# A minibinder against a Cytophagales steroid delta-isomerase

The starting design is an 89-residue minibinder that rests its helix and the edge of its sheet against a steroid delta-isomerase from Cytophagales, with its tail reaching into a pocket. All structures here are modelled, and every effect on binding is a computed judgment of the interface, not a measurement.

Target sequence: MKPALLCLLLWLGASAVYAQKRPAKQPAPVAKPAQPAAPVAPPPAPAPVLSEAEQVVQRQLEAYNARNLDAFAATYHEQVELLTFPAVLRSKGIAKLREGYGQFFAQTPDLNCQIVHRTVLGNKVIDHERVTGLPNGQVLEAVAIYEVENGLIRRVTFVQ

Starting design: MKVTERSVIKKDDDITVSLRIFFSDDFLKFILQTEDGLKGEMEIKLIKSGKGKIYKIGKKEFEIKNEEDLEKFIEFVFKLMILIIIYPR

Here is the predicted structure of the unmutated complex.
């Protein structure tokens, strides 16, 4: 391969450049405008604090759904009253409550209470509830009216 | 279907309760009613029939071969219905 032939081809390439210069300016790629940085998410708002009455009734519900008799009984006043609406006394005192619900929890391993609707008014919590896991596949609906004193359930009135 | 009925008056802590029991070929039906107007029902299916009848409530089976077995079963169902119907959550 002769070096002189290579030099001649490069010289011819230079002579042709004059006619090939086009004045068409390709637009420079327009730098995409920087998108504004996504706004930093504000810190989460503090969760609403449940009232003392709602907190104890919620703890009672969780204990019921766990069939945990000790945790359930601990949400109640020692002199708790259970009533049938409007005011028929059915049970008084924690000892009787433990006896009844203890037997009930033992017989109903699939027991579950779902709150359909809850209303909170001062020291009162009113739950429309649906109970499942009963022995014959029955579903029980009731309203329970809880009265709370000093962080403990003092009275429950059942409406059926 | 032929249905026979038994009625029993029970007491739960000074509260008089009427318990009506309907015996059919395929099930027992219990109707509990308190003197102050609370009412509940429970239907319990027969799962086996032979020398004795076998009923199931939840996970517990009851074989009824004689009157003593029947009385024990009625007492159990009565106590359970009191808990379910009179004392919801």
């Amino acid at each position: 391969m002769k070096p002189a032939l290579l030099c001649l081809l490069l010289w011819l390439g230079a002579s042709a450049v004059y006619a090939q210069k086009r004045p068409a300016k390709q637009p420079a790629p327009v730098a995409k405008p920087a998108q504004p940085a996504a706004p930093v998410a504000p810190p989460p708002a503090p969760a609403p604090v449940l009232s003392e009455a709602e907190q104890v009734v919620q703890r009672q519900l969780e204990a019921y759904n766990a069939r945990n008799l000790d945790a359930f009984a601990a949400t109640y006043h020692e002199q708790v009253e259970l009533l049938t609406f409007p005011a028929v006394l059915r049970s008084k005192g924690i000892a009787k409550l433990r006896e009844g619900y203890g037997q009930f929890f033992a017989q109903t391993p699939d027991l579950n209470c779902q709150i359909v609707h809850r209303t909170v008014l001062g020291n009162k919590v009113i739950d429309h509830e649906r109970v499942t896991g009963l022995p014959n596949g029955q579903v029980l609906e009731a309203v329970a009216i809880y009265e709370v004193e000093n962080g403990l359930i003092r009275r429950v009135t059942f409406v059926q | 279907m032929k249905v026979t009925e038994r009625s029993v008056i029970k007491k739960d802590d000074d509260i008089t309760v009427s318990l009506r029991i309907f015996f059919s070929d395929d099930f027992l039906k219990f109707i509990l009613q308190t003197e102050d107007g609370l009412k509940g029902e429970m239907e319990i299916k027969l799962i086996k029939s032979g020398k004795g009848k076998i009923y199931k409530i939840g996970k517990k089976e009851f074989e009824i071969k004689n009157e003593e077995d029947l009385e024990k079963f009625i007492e159990f169902v009565f106590k359970l219905m009191i808990l379910i119907i009179i004392y919801p959550r």

Target residues are always labelled as such; all others belong to the binder. On the helix, F76, L80, L83 and I84 cover a patch around target F104, Q107 and P135. Two loop aspartates, D13 and D36, pair with positive charges on the target. The tail consists of Y87, P88 and the terminal R89, which forms salt bridges with target D127 and E129.

Each round is compared with the reference, the best design so far, and its substitutions are kept only if it improves on that design.

## The outer loops and the base of the tail

Round 1 makes E41Y+G58E. E41, on a strand, grazes target Q138, and G58, in a loop, grazes target P135. The computed result is much weaker binding, with no reliable placement of the binder. The loop may need glycine's flexibility or small size, but such faint contacts do not explain the loss.

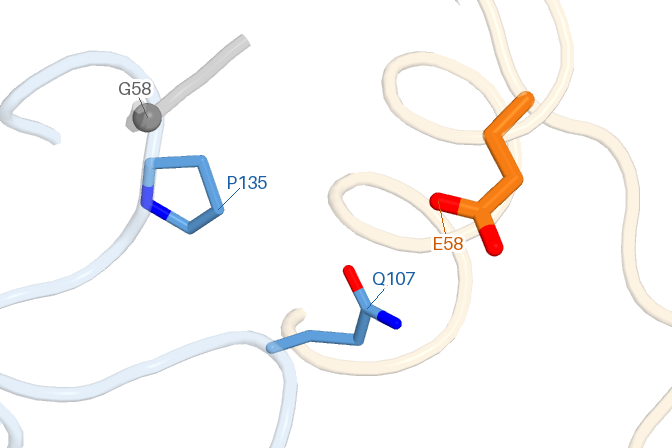
G58E overlaid on the reference pose near target Q107 and P135, with the old side chain in gray, the new one in orange and target residues in blue. In every panel, a dashed line is a polar contact in that particular model; the discussion ignores those that don't recur across predictions.

Round 2 tries D13E+Y87R. D13 forms a salt bridge with target K96, while Y87 lies against target L82 and R90 and hydrogen-bonds to the latter's backbone. The variant probably binds far less strongly, according to the prediction, and its position is uncertain. Glutamate preserves the charge at 13, so suspicion falls on placing an arginine beside target R90.

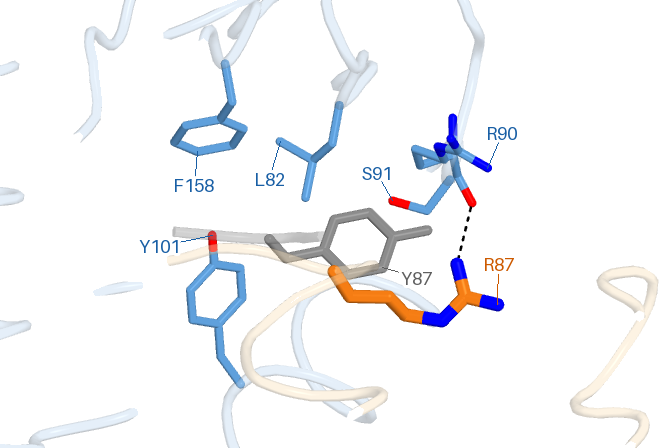
Y87R with target L82, R90 and Y101.

Round 3 introduces D36S+L83K. D36 pairs with target R90, and L83 nestles against target G100, Q103 and F104. Given these substitutions, the variant is expected to fall far short of the reference in binding. No dependable complex emerges. Removing a salt bridge and putting a charge on a largely nonpolar patch could each be costly.

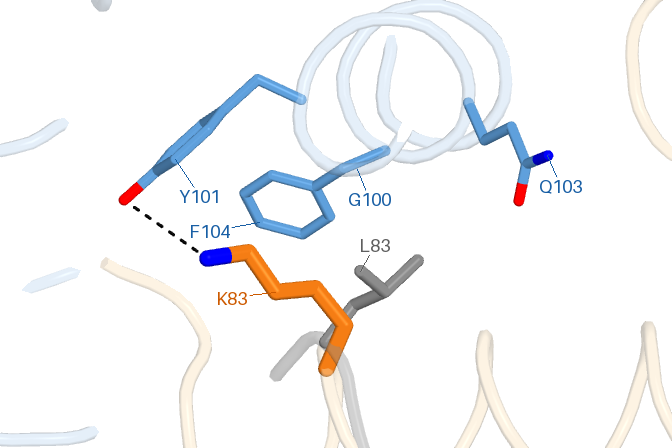
L83K beside target G100, Q103 and F104.

Round 4 alters neighbours in the tail with Y87S+P88I. Y87 contacts target L82 and R90, and P88 contacts target L140, A142, F158 and Q160. The predicted affinity trails that of the reference by a wide margin, and the binding geometry is unresolved. Losing both an aromatic ring and proline's backbone constraint may leave the tail poorly shaped for the pocket.

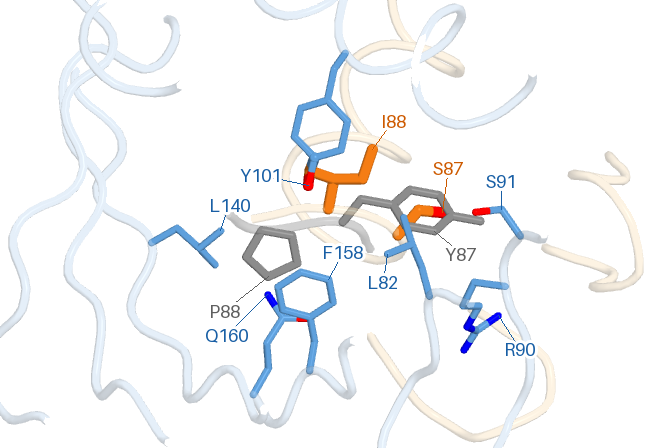
Y87S and P88I among target L82, R90, L140 and F158.

Round 5 combines M42Y+P88I. M42 only brushes target N136, while P88 sits against the target strands around L140 and F158. Much weaker binding is computed, again without a trustworthy pose. The recurrence of P88I suggests that proline matters, although a second substitution accompanies it each time.

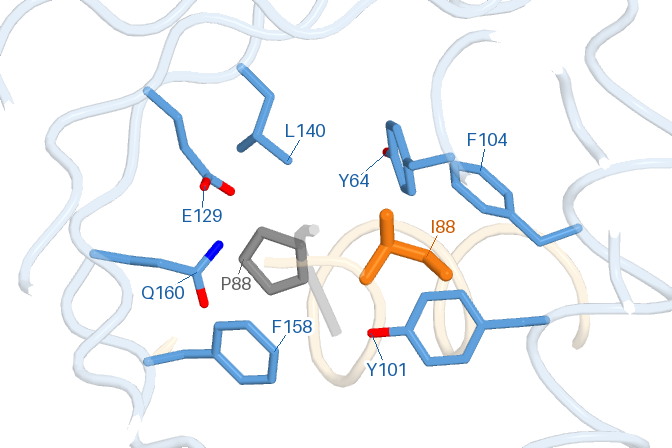
P88I superimposed on the reference pose, with target F104, L140 and F158.

## The helix face and its neighbouring strand

Round 6 makes I57F+L80F. I57, on a strand, and L80, on the helix, both touch target P135. The variant is predicted to bind more strongly and becomes the reference, so both phenylalanines carry forward.

Each ring keeps the contact with target P135, and F80 also reaches target F104, Q107 and T108. The larger side chain plausibly fills this patch better, though its contribution cannot be separated from that of F57. Elsewhere, I84 trades target P135 for target L140, the R89 backbone gains a hydrogen bond to target Y146, and P88 lets go of target A142 and Q160.

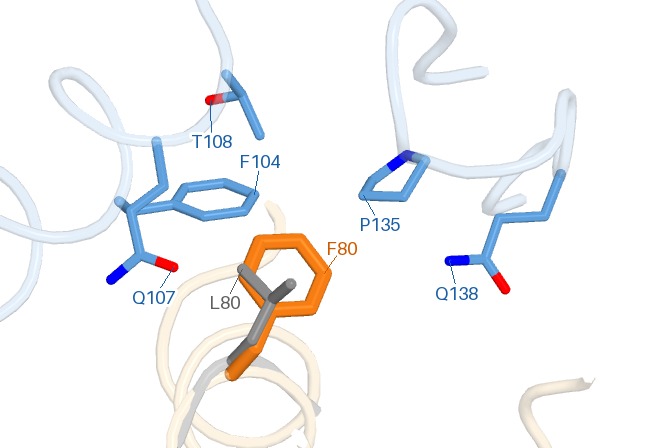
L80F with target F104, Q107, T108 and P135.

## The tail and the pocket

Round 7 tests G58V+R89M. In the new reference, the G58 backbone hydrogen-bonds to target N136. Besides its salt bridges, R89 hydrogen-bonds to target Q60 and Y146 and lies along target L61, Y64 and C113. With this pair, binding is expected to fall well below the reference. The binder finds no convincing position. Methionine cannot complement the pocket's acids, and valine may strain the loop.

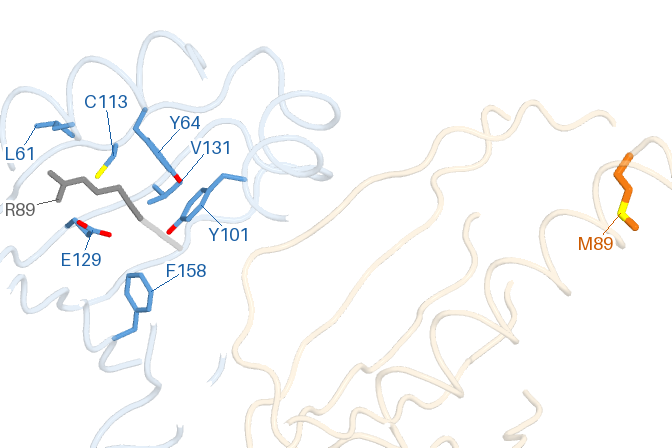
R89M laid onto the reference pose among target L61, Y64, C113 and E129.

Round 8 makes G58F+Y87Q. G58 bonds to target N136, and Y87 now rests on target L82, G100 and Y101, with a hydrogen bond to the backbone of target K96. The modelled affinity lags far behind that of the reference, and no pose is secure. Glutamine can hydrogen-bond but lacks a broad packing face, while phenylalanine may crowd the glycine site.

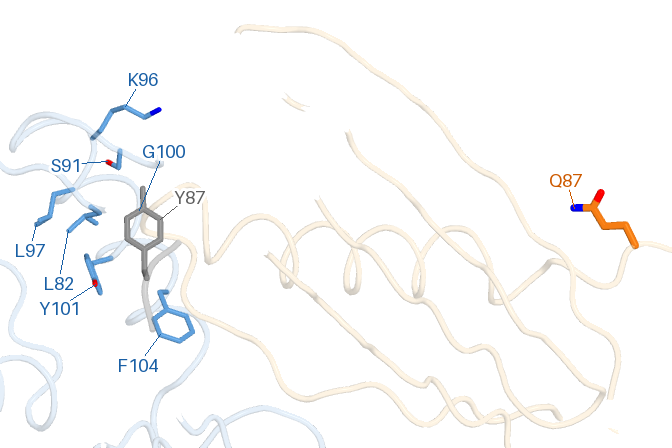
Y87Q overlaid on the reference pose, with target L82, K96, G100 and Y101.

Round 9 pairs Y87F+R89M, removing the hydroxyl that bonds to target K96 and the charged group that meets target D127 and E129. The computation gives weaker binding. F87 keeps tyrosine's packing partners and adds target S91. M89 stays in the pocket, its backbone bonding to target Y101, but the salt bridges are gone. Nonpolar contacts seem able to seat the tail without making up for the lost polar ones.

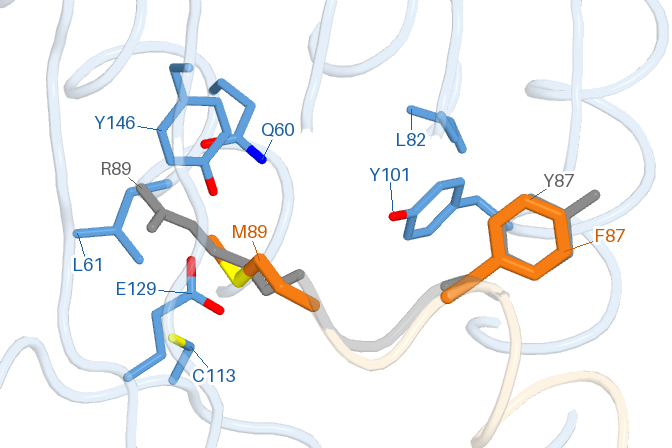
Y87F and R89M with target Q60, L82, Y101, E129 and Y146.

Round 10 tries F80I+P88V. F80 spans target F104, Q107, T108 and P135, and P88 leans on target F158. By prediction, this variant probably binds much less strongly. I80 retains only target Q107, V88 moves to target F104, V131, L134 and L140, and R89 loses its backbone bond to target Q60. Valine's new contacts apparently cannot offset thinner helix packing and a disturbed tail.

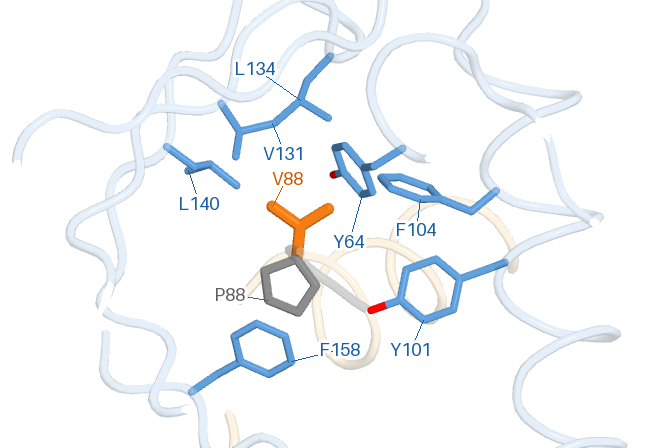
P88V among target F104, V131, L134, L140 and F158.

Round 11 introduces F57L+R89M, changing a ring that lies on target P135 and the arginine that pairs with the pocket's acids. Given both, the variant is expected to bind far less well than the reference. L57 still touches target P135, M89 sits as in round 9, and I84 loses target L140. The missing salt bridges are a likely cost, and the steeper drop than in round 9 hints that the ring at 57 also helps.

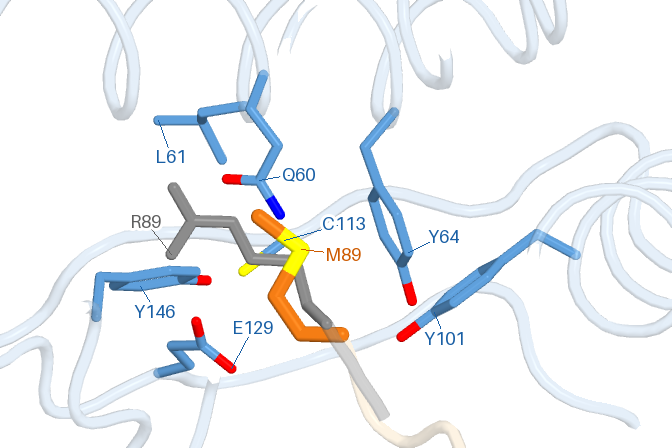
R89M with target L61, Y64, Y101, C113 and E129.

## The sheet edge and the helix end

Round 12 makes E41L+M42R, at strand positions that both skim target Q138. The predicted affinity is far below that of the reference. Neither new side chain holds a lasting contact, the E43 backbone loses its hydrogen bond to target N136, and D36 leaves target V88. The effect may be indirect, through the seating of the strand.

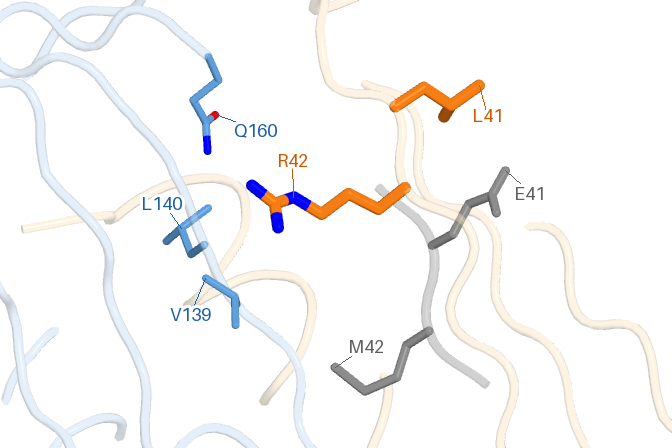
E41L and M42R near target V139, L140 and Q160, with the earlier binder laid onto the variant's pose.

Round 13 tests M42I+I85V. M42 lightly touches target Q138, and I85 has only glancing contact with target T84, R90 and Q160. Computed binding is much weaker. Both new residues remain marginal, but the binder shifts: F80 loses target Q107, and Y87 exchanges target G100 for target R90. These conservative substitutions may alter the internal packing that positions the interface.

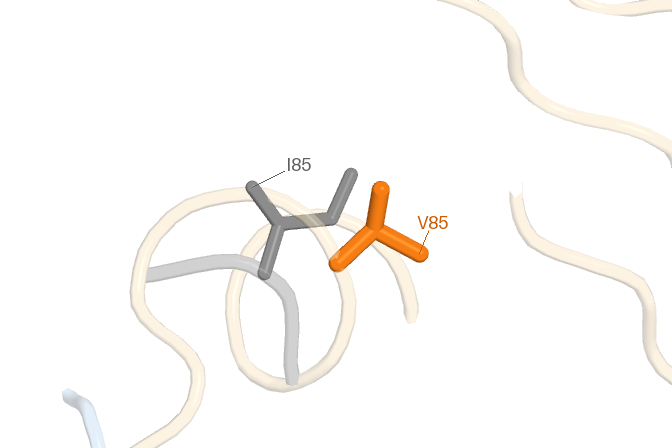
I85V, with the earlier binder superimposed on the variant's pose.

## The pocket and its rim

Round 14 makes Y87P+R89K. Y87 covers target L82, G100 and Y101, and R89 engages target D127 and E129. The variant is predicted to bind much less strongly, and no credible pose results. Proline removes the aromatic ring and restricts the backbone, while lysine keeps the charge but lacks arginine's branched hydrogen-bonding group. Either could be responsible.

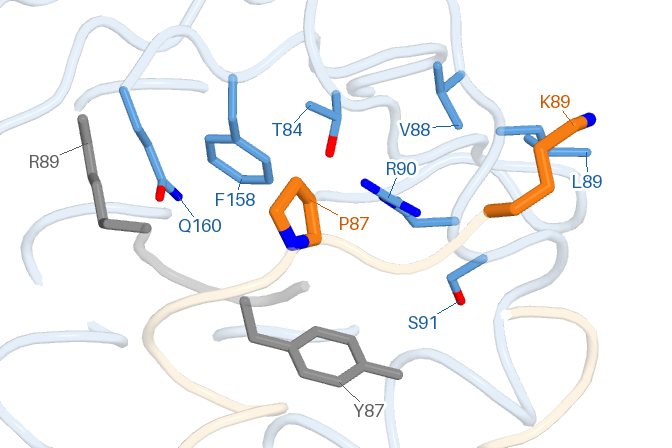
Y87P and R89K overlaid on the reference pose, with target T84, V88, R90 and F158.

Round 15 tries F57M+Y87L, replacing the rings that meet target P135 and target L82, G100 and Y101, respectively. With these substitutions, expected binding falls far short of the reference. The model cannot settle the binder's position. Since both replacements are hydrophobic, a flat aromatic shape may matter at one or both sites.

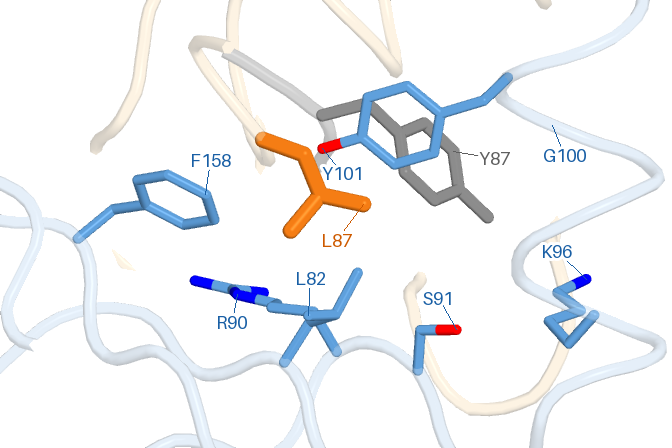
Y87L beside target L82, K96, G100 and Y101.

Round 16 introduces D36F+F76S. D36 touches target V88 and pairs with target R90, while F76 rests on target Q107. The computed affinity trails that of the reference. F36 lies against target T84 and V88, and S76 makes no persistent contact. The backbones of I85 and I86 now hydrogen-bond to target R90, which may partly compensate for the lost salt bridge and helix contact.

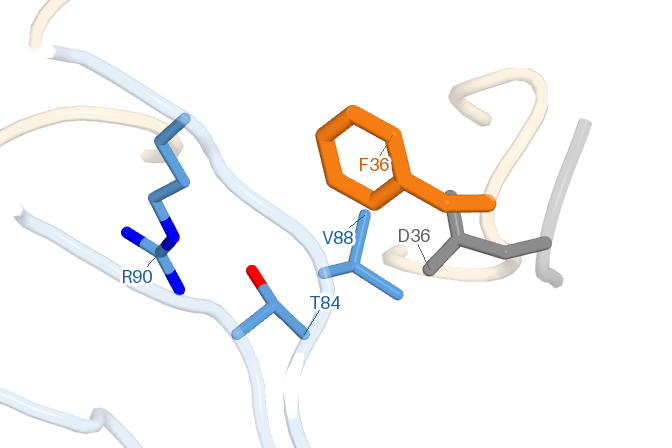
D36F with target T84, V88 and R90.

Round 17 combines L38N+R89W. L38 just brushes target T84, R90 and Q160, and R89 holds the pocket's polar network. The calculation indicates much weaker binding. N38 hydrogen-bonds to target T84, and W89 contacts target Y64, V131, L140, A142, F158 and Q160. Tryptophan finds ample surface but forms no salt bridges with the pocket's acids, which is the likely problem.

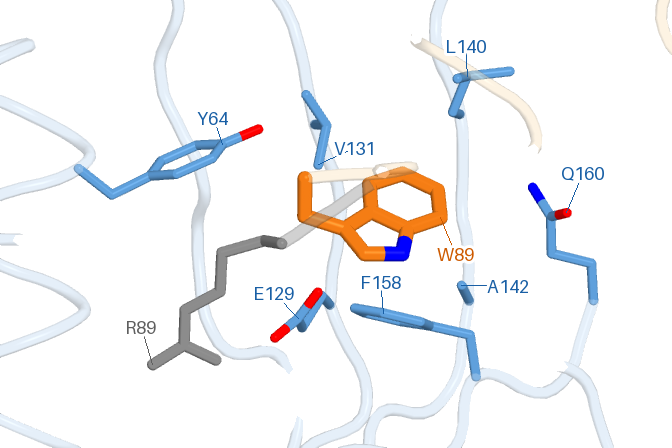
R89W among target Y64, E129, V131, L140 and F158.

Round 18 makes G40R+K59R. G40, on a strand, has no regular partner on the target, and K59, in a loop, forms a salt bridge with target D110. The variant probably binds more strongly, as modelled, and becomes the reference.

R40 packs against target Q160 and hydrogen-bonds to it, while L38 and the I85 backbone also engage that residue. R59 preserves the salt bridge and adds contact with target P109. The long arginine side chains plausibly extend the interface without disturbing the pocket, though neither can be credited alone.

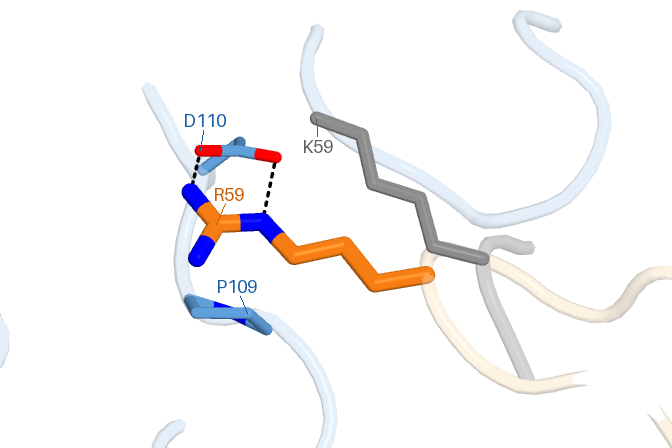
K59R beside target P109 and D110.

## The interface as a whole

The best design is that of round 18, which carries G40R+I57F+K59R+L80F. It is predicted to bind far better than the start, and its interface is modelled with confidence.

Final design: MKVTERSVIKKDDDITVSLRIFFSDDFLKFILQTEDGLKREMEIKLIKSGKGKIYKFGRKEFEIKNEEDLEKFIEFVFKFMILIIIYPR

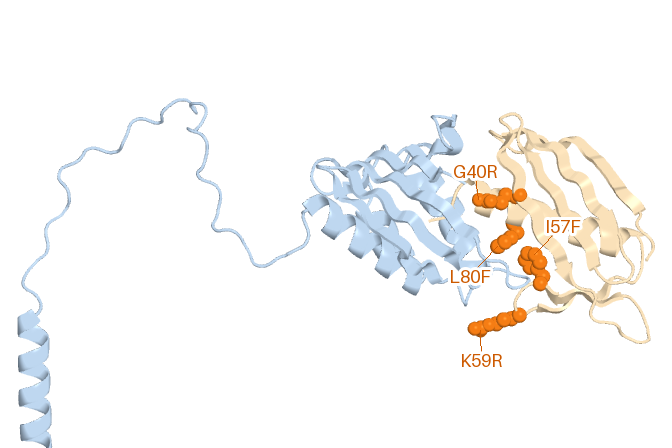
The whole final complex, with the target in pale blue, the binder in pale orange and the side chains that differ from the start as orange spheres.

Because the substitutions come in pairs, preferences at single positions remain inferences. The predictions favor a tail with an aromatic ring at 87, proline at 88 and arginine at 89, where it can pair with target D127 and E129. They also favor a hydrophobic face built from F57, F76, F80, L83 and I84, with large rings around target F104, Q107 and P135. At the rim they favor polar partners: aspartates at 13 and 36 for target K96 and R90, and arginines at 40 and 59 for target Q160 and D110.

The predictions argue against trading the pocket's salt bridges for hydrophobic bulk, placing a charge at 83 or 87, shrinking the aromatic side chains, or replacing G58 or P88. They also counsel care at E41, M42 and I85, since a residue that hardly meets the target may still help position those that do.